Researcher: The target is the N-acetylmuramoyl-L-alanine amidase XlyA from Bacillaceae, possibly a single domain of it: MNLIETSDLTKYDASNEEVYHIVKKGDSVSGLAKAYGSTQVQIQQWNGLVDLSLIKVNQRLRVNEF

The starting nanobody, numbered sequentially like the target, is: QVQLQESGGGLVQAGGSLRLSCAASGSTFSIFIMGWYRQAPGKEREQVAGIFNNGKTFYADSVKGRFTISRDNDTVYLQMNSLKPEDTAVYYCAAAALLPGDSDRSETYWGQGTQVTVSS

Co-folded model of the target and the binder:
């Protein structure tokens, strides 16, 4: 009898959790939106950003819907 | 097209207050957030505060408890209390509006800026 590890792995998919991204050199909001399945406007709304181009290295951005 | 006009900057002593105003005109229906940025000499422009159409607000940590953003129709205000010399900067009004026919992308419009100088 094998362990139930496969079912346990699928149960740890936490797609409903808030995901934060720490901005790195070269990041853009458009790239983050694509990577996380969000829109630029959604990221603006979650983070209160007026100008998408004025994100800074080490800034913490919410990048998914919670 | 959105046009933004700032007013209210000036010289004030540390501990004092100023109120900035920003009037939006033009195609303002697509604006979903307005806010204030500031840029001090030799520093990067940084967002200070923002306000959504529904009245939800955001603040930079450096101004929380001292600055209040508010809105009355198409005019946004920044009440700045307990001012410090480090608040000295050019303050810019900005607005993000949805692109025509697009709920996913936006364009940002800027005012020309107003100088705030806080003397010690």

Modeller: All structures and binding changes here are computed predictions, not laboratory measurements.

Researcher: Binder G35, in CDR1, only grazes target V50. Does G35→L damage binding?

Modeller: It does; predicted binding suffers badly, and the starting design remains our reference. The variant has no reliable pose. Probably there is too little room beside target V50 for leucine.

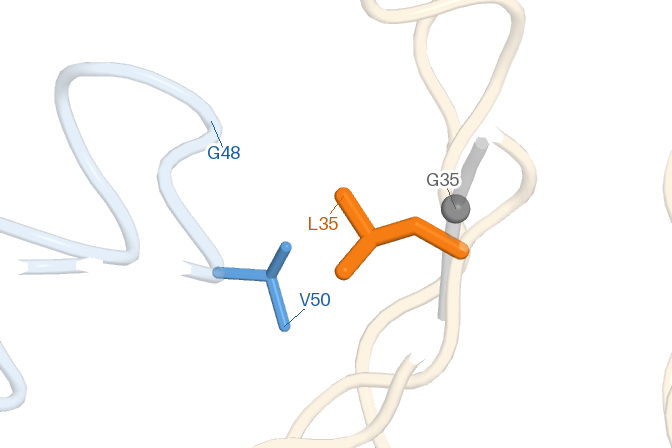
G35→L near target G48 and V50, with the old side chain gray, the new one orange and target residues blue. Only one of the repeated predictions is pictured each time, with dashes for its possible hydrogen bonds; a bond that most other predictions lack is treated as absent in the text.

Researcher: Binder F52, in CDR2, rests against target Q45 and G48. Is F52→Y likely to be harmful?

Modeller: Yes, it is predicted to be harmful. Tyrosine keeps that packing and hydrogen-bonds to the backbone of both residues, but binder F58 loses its hold on target W46, N47 and G48. The new bonds may not repay that loss.

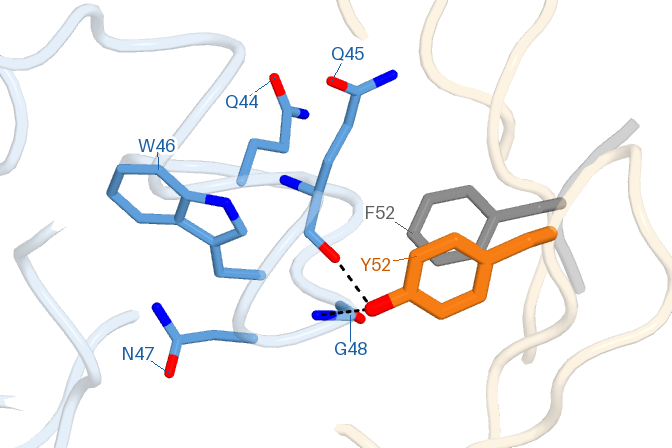
F52→Y beside target Q44 through G48.

Researcher: Binder A96, in CDR3, sits against target V50. Does A96→W weaken binding?

Modeller: Yes, severely in the prediction, which finds no convincing docking. The bulky indole probably crowds a site that accommodates alanine's methyl group.

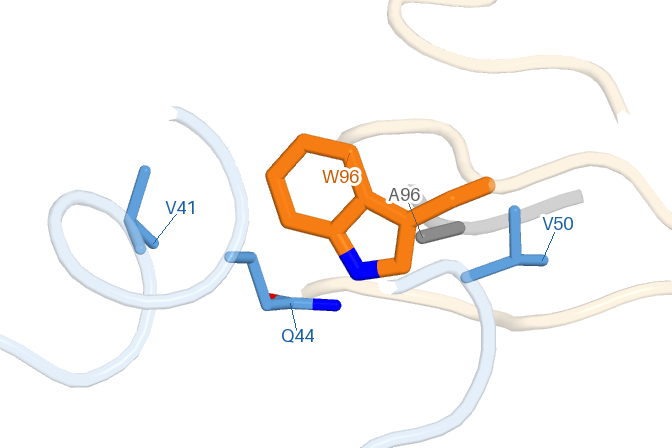
A96→W with target V41, Q44 and V50.

Researcher: Binder A94, also in CDR3, touches the same valine. Would the nanobody bind better or worse after A94→L?

Modeller: Worse, according to the prediction. The pose becomes uncertain, so crowding of target V50 by the longer side chain is only an inference.

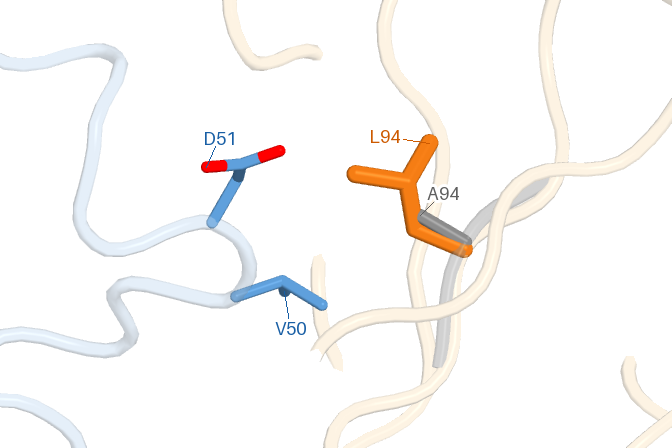
A94→L next to target V50 and D51.

Researcher: Binder D104, in CDR3, leans on target T39 and forms backbone-to-backbone hydrogen bonds with Q40 and V41. Assess whether D104→G damages binding.

Modeller: It does; modelled binding falls sharply, with no dependable pose. Glycine could still form those backbone bonds, but it removes the side chain and may leave the loop too flexible to align them.

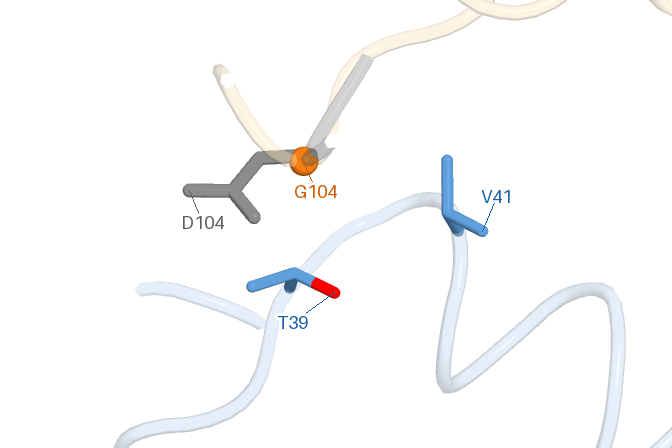
D104→G with target T39 and V41.

Researcher: Binder G50, in CDR2, has no consistent contact with the target. Is G50→S likely to be harmful?

Modeller: No, it is predicted to be beneficial, and this variant becomes the reference. Serine hydrogen-bonds to the backbone of target G48, although binder F32 loses contact with target Q45. A small hydroxyl-bearing side chain seems to reach a backbone group that glycine leaves unused.

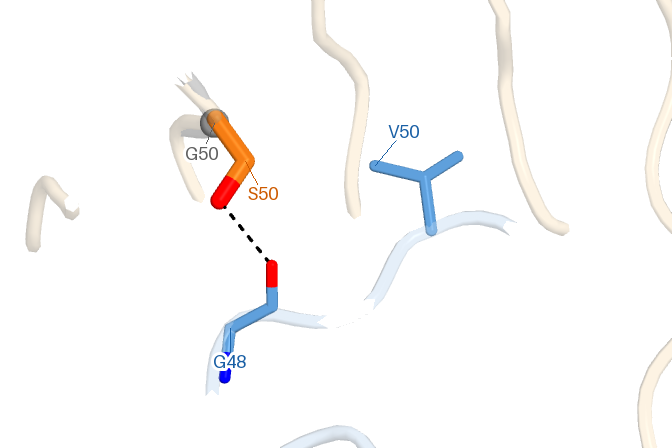
Binder G50→S near target G48 and V50.

Researcher: Back to binder A94, against target V50. Does A94→F weaken binding?

Modeller: Yes, predicted binding is far weaker, and no trustworthy pose emerges. As with leucine, the likely trouble is size: a hydrophobic side chain suits a valine partner only if it fits.

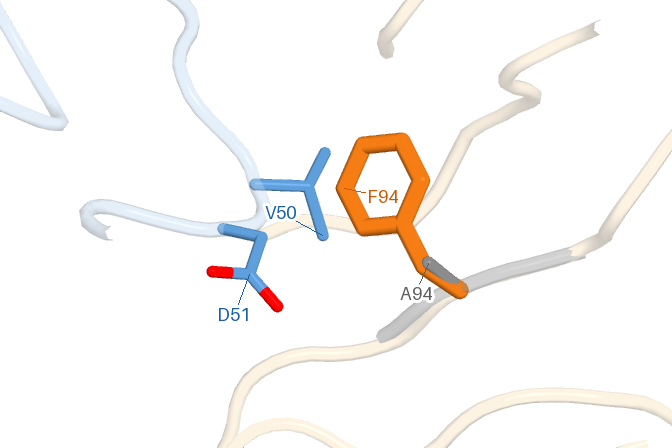
A94→F laid onto the reference pose, with target V50 and D51.

Researcher: Binder F52 touches target Q45 and G48, binder A96 touches target V50, and CDR3's S103 brushes target V41. Would binding be better or worse after F52→Y + A96→I + S103→W?

Modeller: Much worse, as modelled, with no settled pose. Tyrosine is already unfavorable alone, and isoleucine may crowd target V50, but the blame cannot be divided among these swaps.

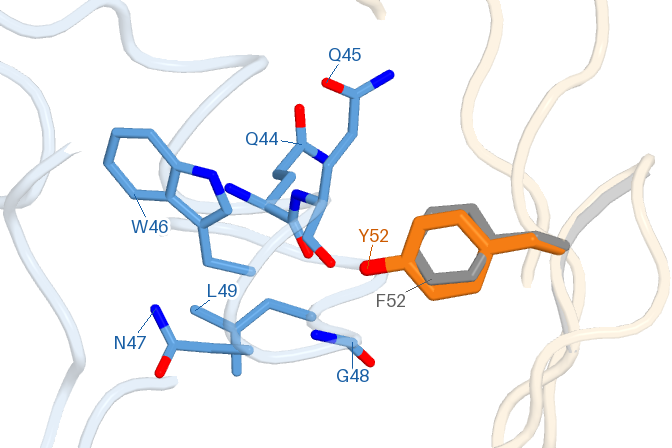
F52→Y laid onto the reference pose, with target Q44 through L49.

Researcher: Binder S106, in CDR3, hydrogen-bonds to target Q44, while binder F52 and A96 sit as before. Does F52→Y + A96→L + S106→F damage binding?

Modeller: It does; computed binding suffers greatly, and the docking is unreliable. Phenylalanine cannot supply serine's hydrogen bond, and position 96 again gains bulk. Either could contribute, as could the tyrosine.

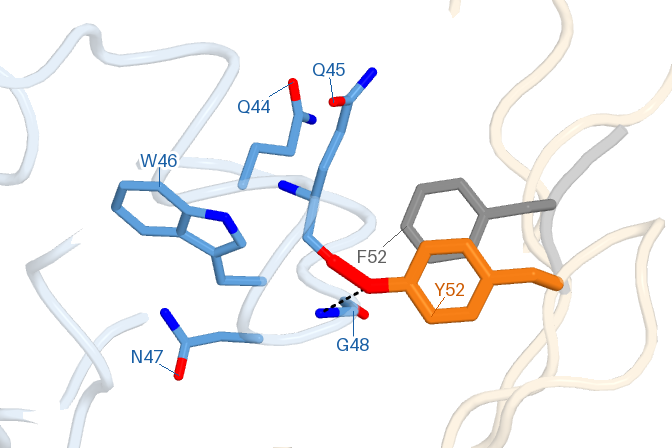
F52→Y alongside target Q44 through G48.

Researcher: Is A94→G, which removes the binder's methyl group from beside target V50, likely to be harmful?

Modeller: Yes, harm is predicted. Glycine scarcely reaches target V50, and binder A96 loses its packing there too, though binder F32 regains target Q45. With larger and smaller residues both faring worse, alanine appears to match the available space.

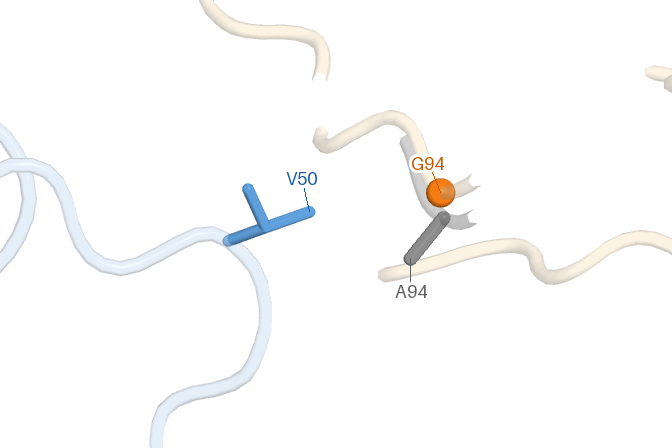
A94→G beside target V50.

Researcher: Binder G35 skims target V50, binder A94 presses on it, and binder F52 meets target Q45 and G48. Does G35→W + F52→T + A94→L weaken binding?

Modeller: Yes, the predicted loss is large, with no credible pose. Added bulk around target V50 is a plausible cause, given the earlier single swaps. Threonine's own effect remains unknown.

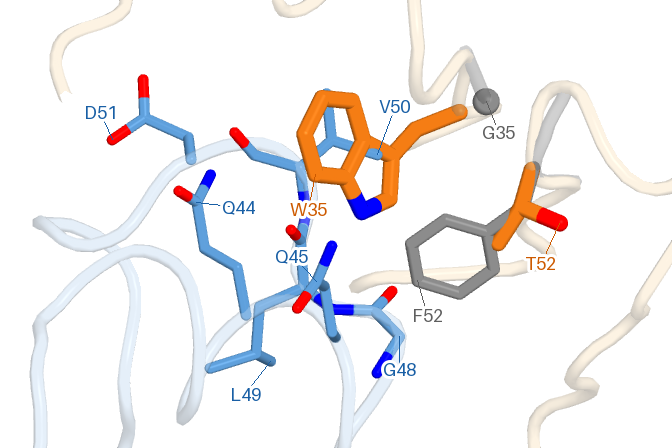
F52→T and G35→W laid onto the reference pose, with target Q44, Q45 and G48 through D51.

Researcher: In the binder, CDR1's I31 has no stable target contact, CDR2's K56 grazes target Q45, and CDR3's R105 brushes target Q40 and V41. Would binding be better or worse after I31→V + K56→R + R105→Y?

Modeller: Better, by prediction, so all three swaps enter the reference. Binder R56 hydrogen-bonds to the backbone of target Q45, binder Y105 lies against target Q40, and the binder's framework R45 now meets target L54. Binder V31 still makes no lasting contact. Arginine's reach and tyrosine's flat ring may both help, but neither is isolated here.

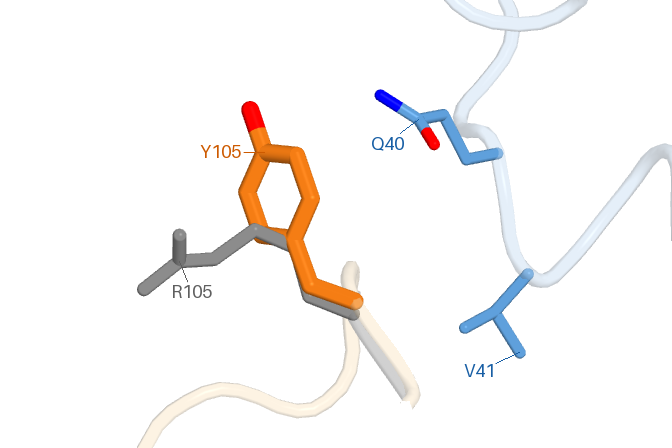
R105→Y with target Q40 and V41, the old binder laid onto the new pose.

Researcher: Binder T108, in CDR3, packs against target V50 and D51 and hydrogen-bonds to the V50 backbone. Assess whether T108→V damages binding.

Modeller: It doesn't; predicted binding is about the same, and the reference keeps threonine. The similarly shaped valine retains the packing without the hydrogen bond, suggesting that shape matters more here than the hydroxyl.

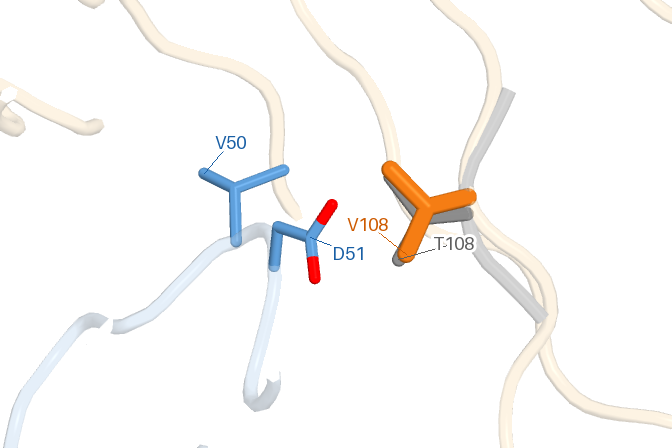
T108→V against target V50 and D51.

Researcher: Binder F52 still rests on target Q45 and G48. Is F52→L likely to be harmful?

Modeller: No, a benefit is expected, and leucine joins the reference. It packs against target Q45 but no longer G48, while the binder's framework Y37 gains a hydrogen bond to the backbone of target V50. A smaller nonpolar side chain may let the surrounding interface settle more snugly.

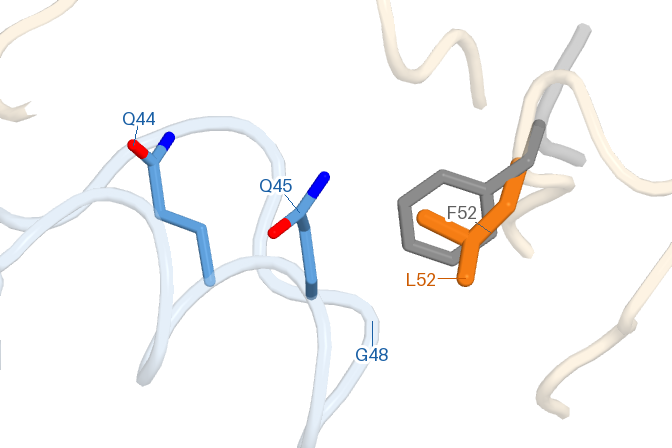
F52→L with target Q44, Q45 and G48.

Researcher: In this reference, binder R56 lies near target R62, another positive charge. Does R56→N weaken binding?

Modeller: No, modelled binding looks unaffected, and arginine stays. Asparagine has no persistent target contact, and binder Y37 loses its bond to target V50. Relief from repulsion might offset that loss, or position 56 may simply matter little.

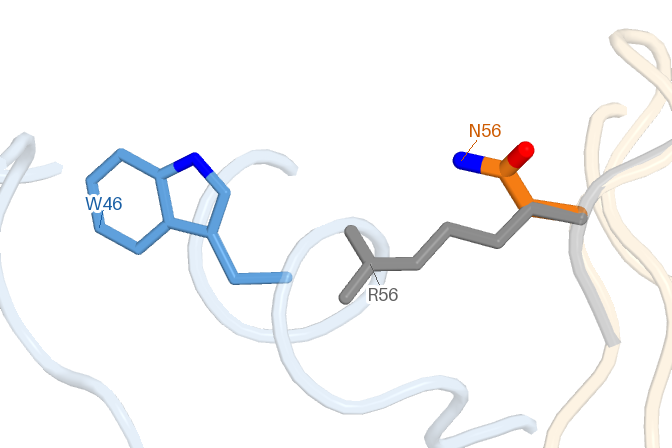
R56→N shown with target W46.

Researcher: Binder L52 leans on target Q45. Would the nanobody bind better or worse after L52→H?

Modeller: Worse, the prediction suggests. Histidine makes only glancing contact with target Q45. Since tyrosine also does worse than phenylalanine, this position seems to prefer side chains without polar groups.

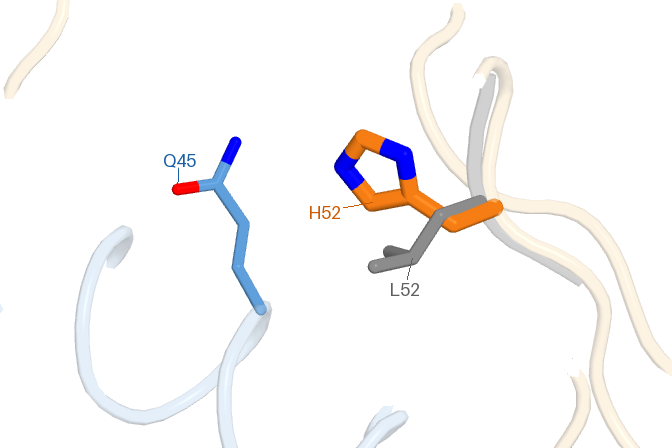
L52→H beside target Q45.

Researcher: Binder F58, in CDR2, spans target W46, N47 and G48. Does F58→I damage binding?

Modeller: It does; predicted binding suffers. Isoleucine keeps only the contact with target G48. Its compact, branched shape probably cannot cover this stretch as a broad ring does.

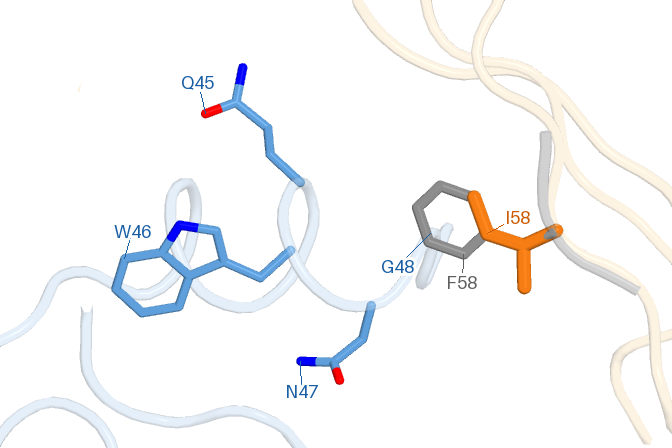
F58→I with target Q45 through G48.

Researcher: Binder S50 hydrogen-bonds to the backbone of target G48, while CDR3's A95 and S103 lightly touch target V50 and V41, respectively. Is S50→I + A95→V + S103→R likely to be harmful?

Modeller: Yes, it is predicted to be very harmful, and the nanobody docks differently. Binder I50 meets target I4, binder V95 grazes target L9, and binder R103 hydrogen-bonds to the backbone of target A14 and S15 while packing against S15. Replacing serine's hydroxyl with bulk may disrupt the original fit, but the other swaps could share responsibility.

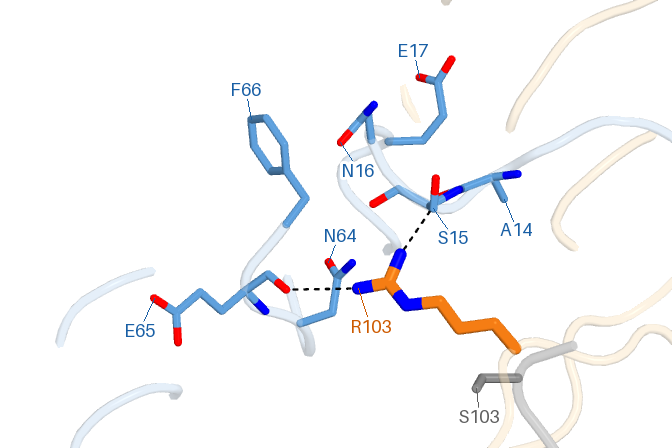
S103→R with target A14 through E17 and N64 through F66, the old binder laid onto the new pose.

Researcher: Which design comes out best overall?

Modeller: The one carrying I31→V + G50→S + F52→L + K56→R + R105→Y. It is predicted to bind far better than the start, with a confidently modelled interface: QVQLQESGGGLVQAGGSLRLSCAASGSTFSVFIMGWYRQAPGKEREQVASILNNGRTFYADSVKGRFTISRDNDTVYLQMNSLKPEDTAVYYCAAAALLPGDSDYSETYWGQGTQVTVSS

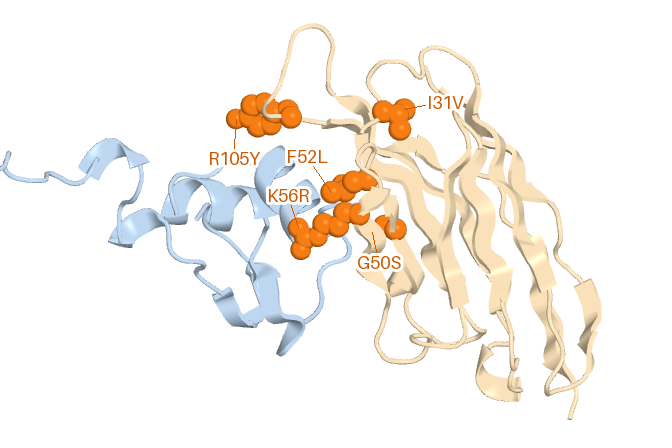
The whole final complex, with the target pale blue, the binder pale orange and side chains that differ from the start as orange spheres.

Researcher: What does this target want from a binder?

Modeller: The predictions favor a close, uncrowded fit around target V50, supplied by binder I33, Y37, A94 and T108. Alanine is the preferred size at 94, while threonine and valine serve about equally at 108. The binder's framework takes part too: Y37 and W110 engage target D51 and L54, and binder Q47 bonds to the backbone of target G48 and V50, though no variant tests these positions.

Along target Q45 through G48, they favor a small hydrogen-bonding residue at binder position 50, a moderately sized nonpolar one such as leucine at 52, and an aromatic ring at 58. Position 56 accepts arginine or asparagine.

Around target T39 through Q44, they favor keeping binder D104, which touches target T39 and pairs its backbone with V41. Binder F32, L98 and Y105 add packing there, and binder S106 bonds to target Q44, but their individual worth is unresolved.

The predictions argue against bulky side chains at binder positions 35, 94 and 96, glycine at 94 or 104, polar rings at 52, and trading the ring at 58 for isoleucine. They also suggest that a new hydrogen bond is not enough if it costs the packing nearby.